Designing a minibinder against the archaeal probable transcription termination protein NusA

Target sequence: MATATYDTEMIRTLSMFESLTDVEARDCMMKEDEAYFIVPEGKAGMAIGKGGKVVKKVQNQLGKNVKIFEYKDNLGAFVNNLVSVDIRSLDIQDTEDGKTVEINVSNDNKGQLVGRDGENIDSIRDILKRTHNVNEVTVK

Starting binder sequence: MNEERLQKILNRLKRLVEEVRGLEIKDMYIDDDDEDYLYIIIYAEDENGQEYEITVKIEKEYLQ

Predicted structure:
Amino acid sequence: MATATYDTEMIRTLSMFESLTDVEARDCMMKEDEAYFIVPEGKAGMAIGKGGKVVKKVQNQLGKNVKIFEYKDNLGAFVNNLVSVDIRSLDIQDTEDGKTVEINVSNDNKGQLVGRDGENIDSIRDILKRTHNVNEVTVK
Amino acid sequence: MNEERLQKILNRLKRLVEEVRGLEIKDMYIDDDDEDYLYIIIYAEDENGQEYEITVKIEKEYLQ
């Protein structure tokens, strides 16, 4: 039995996103300065709009930067969507309680992947936990 | 309770589960025993028979 939870704020946020973009997102995650939306495969272009005009409406409504990622059922493919630097390899292991992901990137790209104070990799961890039950993400 | 707002939420959840996530709803019920929250519980399956329990926790104030 797989489980998922939504609360009032998430449902309102998903509804607002749909009203502004005409895209029904699968999920969202609100951070202090950023909001993340996971959309169906093939729908990111519509949600962003030409020149970013559509996603700017969402940013203005939320007062936050907005990032949009296309969902992929295949975990490796979805990690590629989340990561903006070239990945040398991925190691995905099944565990008793979920999955683990090891992301191998060049030394020159580690800083960008991890982000200031680890903010970028932490956001990736949070997303992957919700989408694919990933309990651990490491960068090598 | 604002029944129109609740119905809009239920319709949106059905679309989320069936159309956006591609799951087949098997059962759906509302638990309103809690003073502050209404819970909507959805049981669904994917095309491979994997079972899902989706819980939606709605503040009753939102439904006023």

All structures and binding effects described here come from computer prediction, not from laboratory measurement.

Trial 1. Problem: What does Y to W at position 52, in the binder's third strand, do to binding? Solution: Predicted affinity increases, and the edit enters the parent sequence. Y52 touches only target A2, whereas W52 also reaches target T3, R130 and T131. The larger ring probably helps by bridging the target's N-terminal strand and a helix. Binder R21 also gains a hydrogen bond to the backbone of target R130.

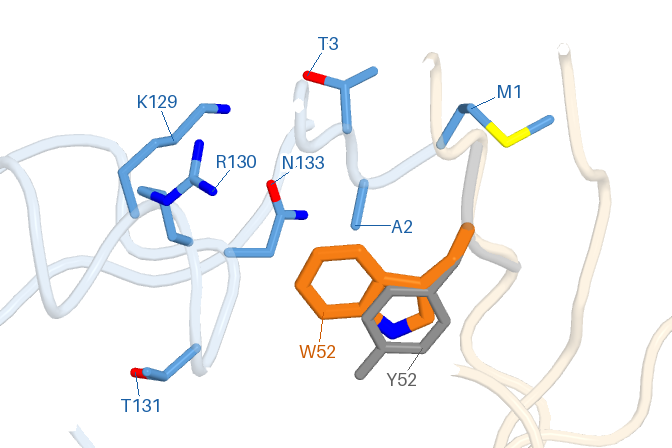
Y to W at position 52 near target A2, T3, R130 and T131, with the old side chain gray, the new one orange and target residues blue. Here and below, any dashes link polar atoms that lie close in one sampled model; the text goes by what most predictions agree on, which may be fewer bonds.

Trial 2. Problem: Further along that strand, what follows from V to A at position 56? Solution: The binder is predicted to bind more tightly, so the edit is kept. V56 rests against target Y6, while A56 only grazes target Y6 and I11. These contacts do not explain the gain.

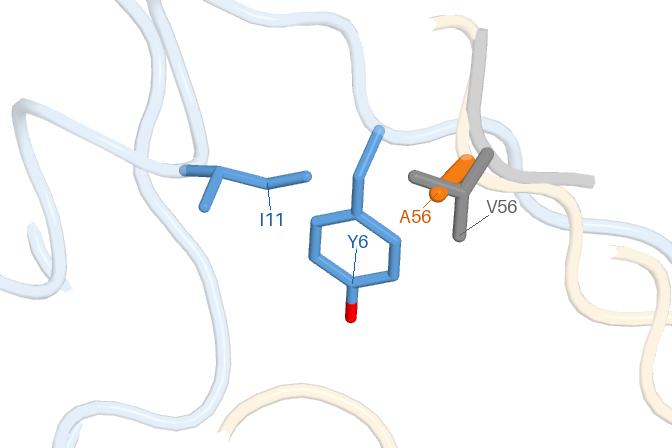
V to A at position 56, with target Y6 and I11.

Trial 3. Problem: How do R to F at position 12 and V to R at position 20, in the binder's first helix, combine with E to D at position 59 in its third strand? Solution: Predicted affinity increases, and all three join the parent sequence. Position 12 trades a salt bridge with target E18 for hydrophobic packing against target I11 and L14. R20 now pairs with E18, hydrogen bonds to the backbone of target A25 and, like valine, lies against target E24 and R26. D59 keeps a backbone hydrogen bond to target T8. No single edit can be credited.

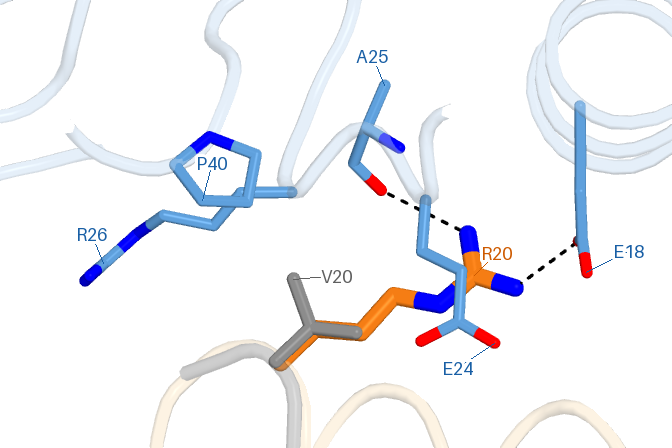
V to R at position 20, with target E18, E24, A25 and R26.

Trial 4. Problem: What is the effect of I to T at position 54, in the third strand? Solution: Predicted affinity decreases, and the parent sequence stands. Both residues touch target Y6, but binder R21 loses its bonds to target Y6, D27 and R130. The smaller, more polar threonine may give this cluster less support.

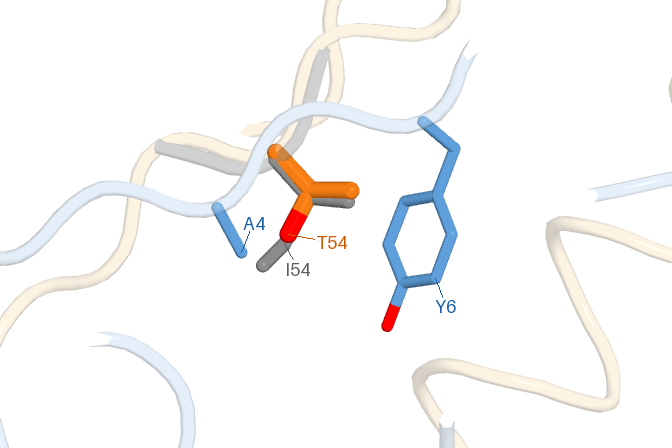
I to T at position 54, with target A4 and Y6.

Trial 5. Problem: How does the first helix respond to R to F at position 21? Solution: The variant is predicted to bind far more weakly and is dropped. Despite nearby positive charges, R21 forms a salt bridge with target D27 and hydrogen bonds to target Y6 and the R130 backbone. F21 merely leans on target Y6 and R26, and binder W52 loses touch with target R130 and T131. Arginine's polar network appears to anchor this region.

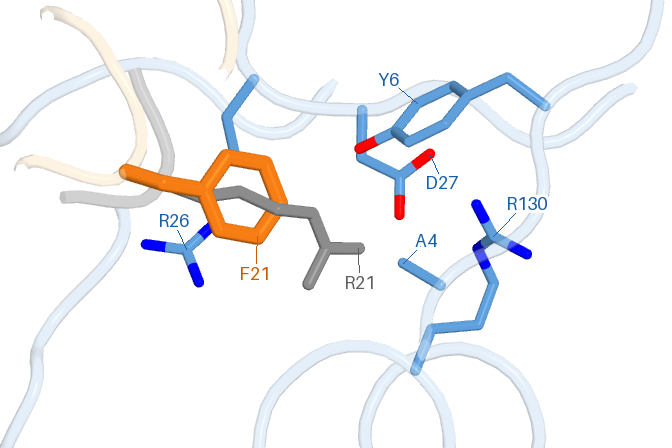
R to F at position 21, with target Y6, R26, D27 and R130.

Trial 6. Problem: What about Y to M at position 62, in the binder's terminal loop? Solution: Predicted affinity is essentially unchanged, and tyrosine stays. Y62 lies against target T8 and R12, which M62 hardly reaches, suggesting that this packing contributes little.

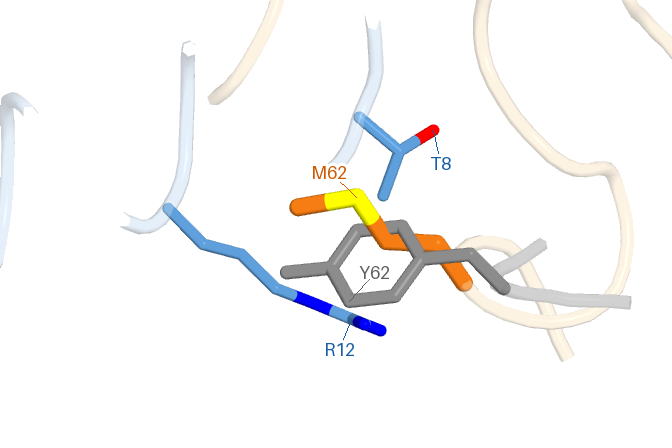
Y to M at position 62, with target T8 and R12.

Trial 7. Problem: What comes of F to M at position 12, R to Q at position 20 and, in the second strand, Y to W at position 43? Solution: Weaker binding is predicted, so none is kept. M12 retains target I11 but loses L14. Q20 gives up the bonds to target E18 and A25 for a hydrogen bond to E24. W43, like tyrosine, touches target M1. This trial alone cannot assign the blame.

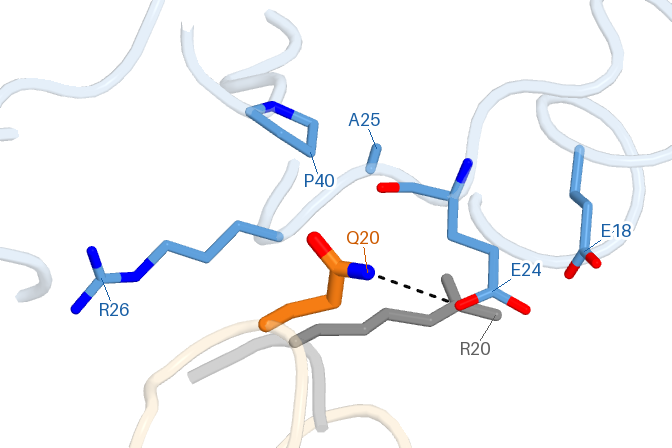
R to Q at position 20, with target E18, E24, A25 and R26.

Trial 8. Problem: How does the binder fare with F to V at position 12, Q to Y at position 50 and E to S at position 53? Solution: Predicted affinity decreases sharply, and the set is discarded. V12 loses target L14 and scarcely meets I11. In the third strand, Y50 adds a hydrogen bond to target N133, and S53 preserves backbone pairing with target A2 and A4. Lost hydrophobic packing is a plausible cause, though it is not isolated.

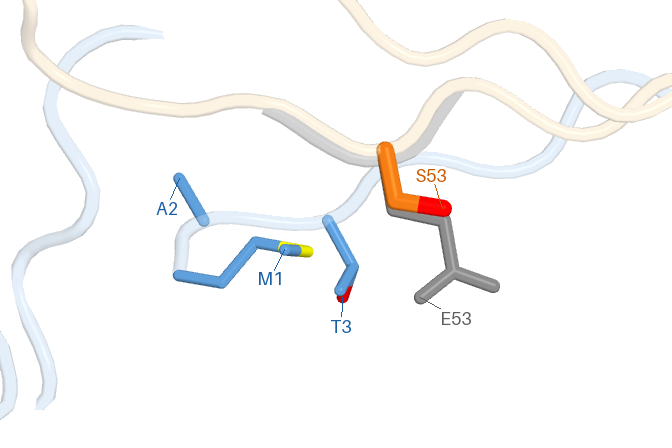
E to S at position 53, with target M1, A2 and T3.

Trial 9. Problem: What happens with Y to F at position 43, E to K at position 51 and W to F at position 52? Solution: This variant is predicted to bind much more weakly and is set aside. F43 no longer holds target M1, while K51 keeps glutamate's contacts with target M1 and A2. F52 reaches only target A2, so losing tryptophan's bridge to the target helix may account for part of the decline.

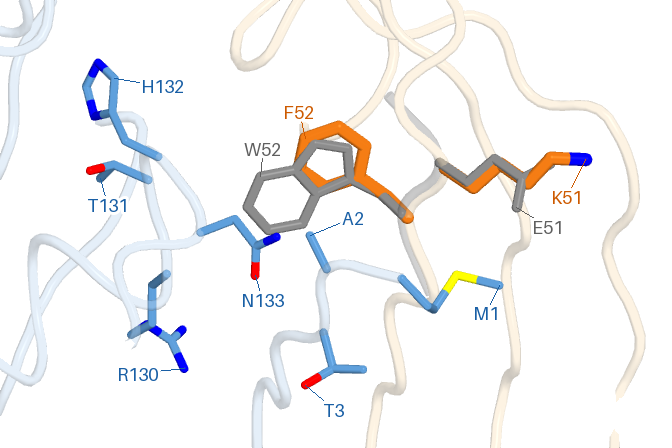
W to F at position 52 and E to K at position 51, with target M1, A2, T3, R130 and T131.

Trial 10. Problem: Where does R to Y at position 21 lead? Solution: Predicted affinity decreases steeply, so arginine remains. Y21 still hydrogen bonds to target Y6 but loses the links to target D27 and R130, and binder W52 again leaves the target helix. The bond to Y6 seems insufficient by itself.

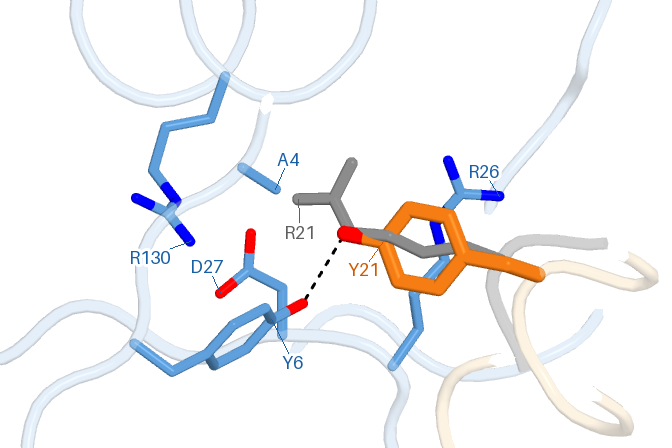
R to Y at position 21, with target Y6, R26, D27 and R130.

Trial 11. Problem: What does L to R at position 16, in the first helix, bring? Solution: Far weaker binding is predicted, and leucine is retained. L16 sits against target Y6 and R26. R16 instead contacts target L14, forms a salt bridge with E24 and hydrogen bonds to the A25 backbone. Meanwhile, binder R20 loses its bond to target A25, and binder R21 its bond to target Y6. The new charge apparently disrupts more than it adds.

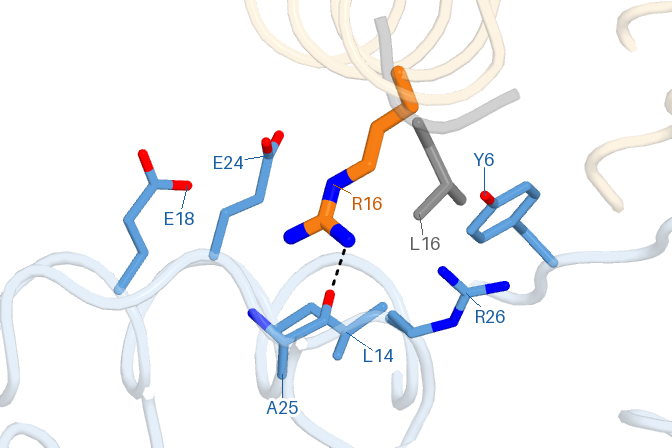
L to R at position 16, with target Y6, L14, E24, A25 and R26.

Trial 12. Problem: How does R to Y at position 20 compare with the parent sequence? Solution: Predicted affinity decreases, and the edit is dropped. Y20 exchanges arginine's bonds to target E18 and A25 for a hydrogen bond to E24, while binder R15 takes over E18. The rigid ring may fit this spot poorly, but the contacts leave the cause open.

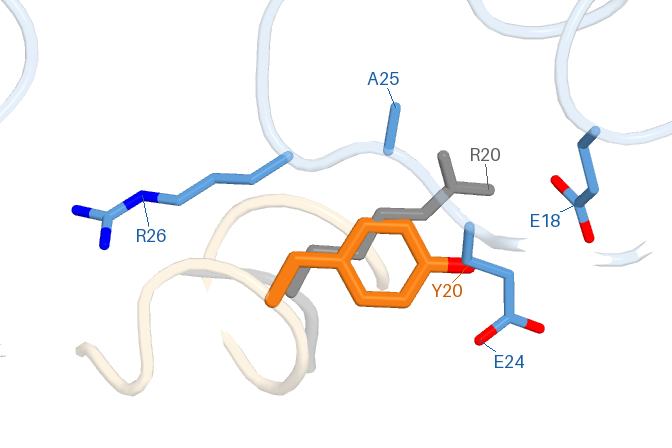
R to Y at position 20, with target E18, E24, A25 and R26.

Trial 13. Problem: What results from W to Y at position 52? Solution: The binder is predicted to bind far more weakly, so tryptophan stays. Y52 keeps target A2 but loses T3, R130 and T131, and binder R21 loses its salt bridge with target D27. This single edit reinforces the idea that tryptophan's reach matters.

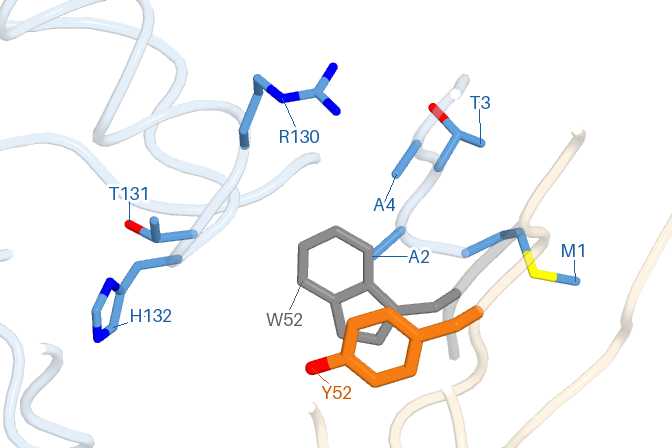
W to Y at position 52, with target A2, T3, R130 and T131.

Trial 14. Problem: Does Y to H at position 62 alter binding? Solution: Predicted affinity holds about level, and the parent sequence is unchanged. H62 touches target T8 but no longer target R12, a contact that looks dispensable.

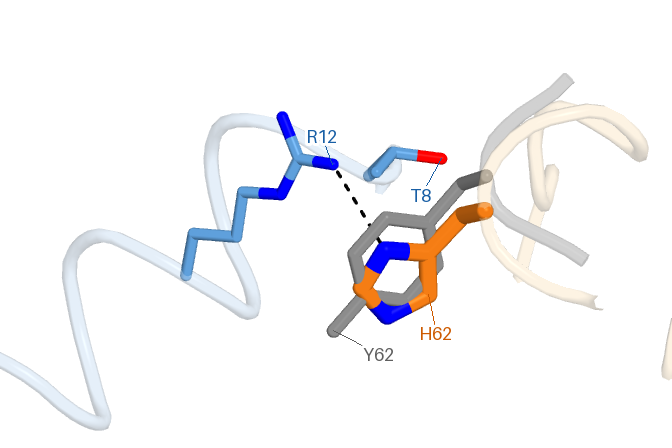
Y to H at position 62, with target T8 and R12.

Trial 15. Problem: What does A to V at position 56 do in the current parent sequence? Solution: Predicted affinity barely moves, and alanine is kept. Valine restores fuller contact with target Y6, while binder L16 shifts from target R26 to L14. Alanine's earlier advantage may therefore depend on the surrounding sequence.

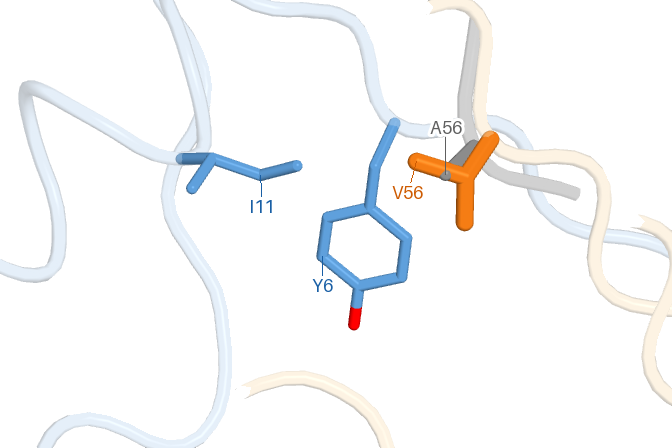
A to V at position 56, with target Y6 and I11.

Trial 16. Problem: What follows from L to M at position 16, E to V at position 51 and K to Y at position 57? Solution: Predicted affinity decreases, and none is adopted. M16 swaps target Y6 for L14, and V51 keeps glutamate's contacts. In the third strand, Y57 lies against target Y6 and D7 but loses the backbone hydrogen bonds to T8. Either shortened strand pairing or altered packing could be responsible.

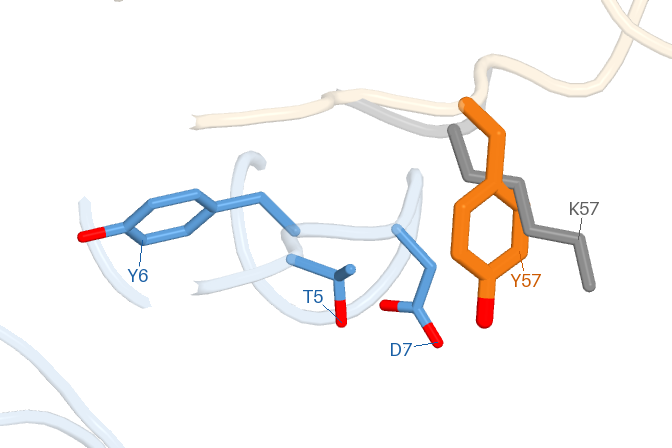
K to Y at position 57, with target T5, Y6 and D7.

Trial 17. Problem: What does R to Q at position 20 do alone? Solution: The variant is predicted to bind about as tightly as the parent sequence, which stands. Q20 hydrogen bonds to target E24, and binder R15 picks up the salt bridge with target E18. Arginine thus seems optional here, which points to the other edits in trial 7. Y20 makes the same contacts as Q20, so contacts do not explain their different outcomes.

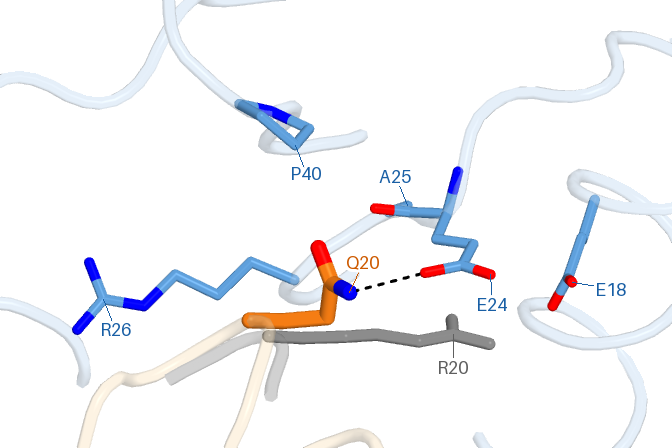
R to Q at position 20, with target E18, E24, A25 and R26.

Trial 18. Problem: How do L to E at position 13, R to M at position 20 and E to K at position 53 act together? Solution: Predicted affinity decreases greatly, and all are discarded. In the parent sequence, binder L13 brushes target I11, R20 pairs with target E18, and E53 runs alongside target A2 and A4. The variant cannot be placed reliably on the target, so its contacts and the cause remain unknown.

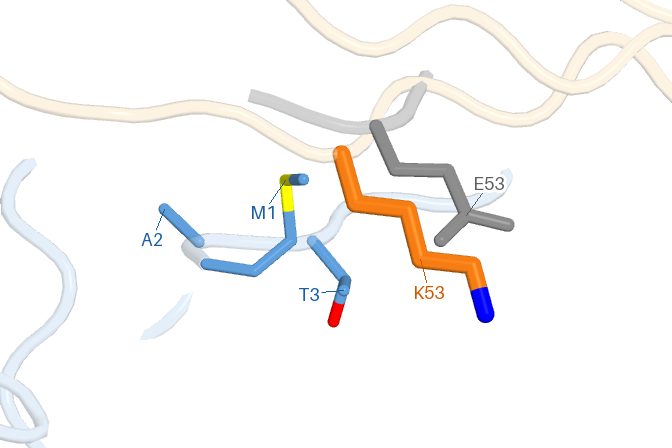
E to K at position 53, overlaid on the parent sequence's pose, with target M1, A2 and T3.

Trial 19. Problem: What is the effect of Y to W at position 62? Solution: No appreciable change in affinity is predicted, and tyrosine remains. Both rings rest against target T8 and R12, so extra bulk seems to add nothing.

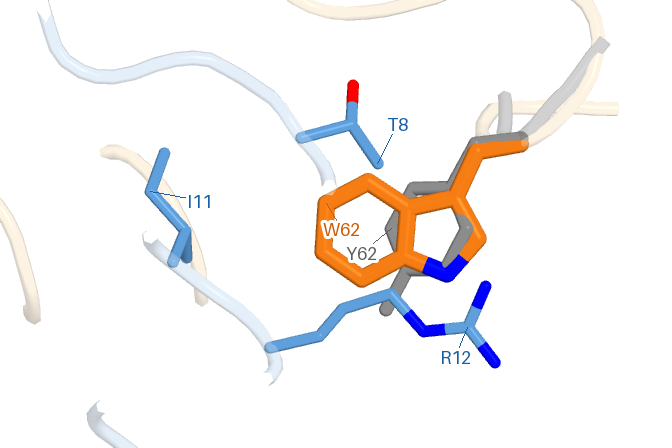
Y to W at position 62, with target T8, I11 and R12.

The best design is the parent sequence from trial 3, carrying F12, R20, W52, A56 and D59. It is predicted to bind far more tightly than the starting binder, with a confidently modelled interface.

Final binder sequence: MNEERLQKILNFLKRLVEERRGLEIKDMYIDDDDEDYLYIIIYAEDENGQEWEITAKIDKEYLQ

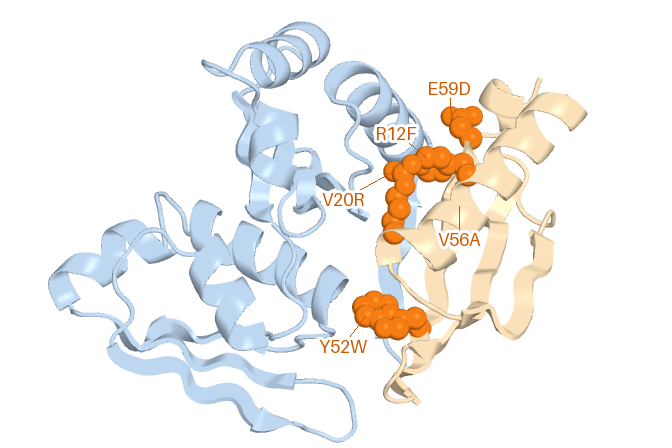
The final complex, with the target pale blue, the binder pale orange and side chains that differ from the start as orange spheres.

The predictions favor a binder whose strand, at positions 51 to 57, pairs backbone to backbone with target A2, A4, Y6 and T8. On the binder, they favor tryptophan at 52 to reach target R130 and T131, and arginine at 21 to link target Y6, D27 and R130. Hydrophobic L16 and I54 suit target Y6, and F12 appears to suit target I11 and L14, although it is never tested alone. Binder position 20 accepts arginine or glutamine, 56 accepts alanine or valine, and 62 tolerates every residue tried. The predictions argue against smaller rings at 52, phenylalanine or tyrosine at 21, arginine at 16, threonine at 54 and tyrosine at 20.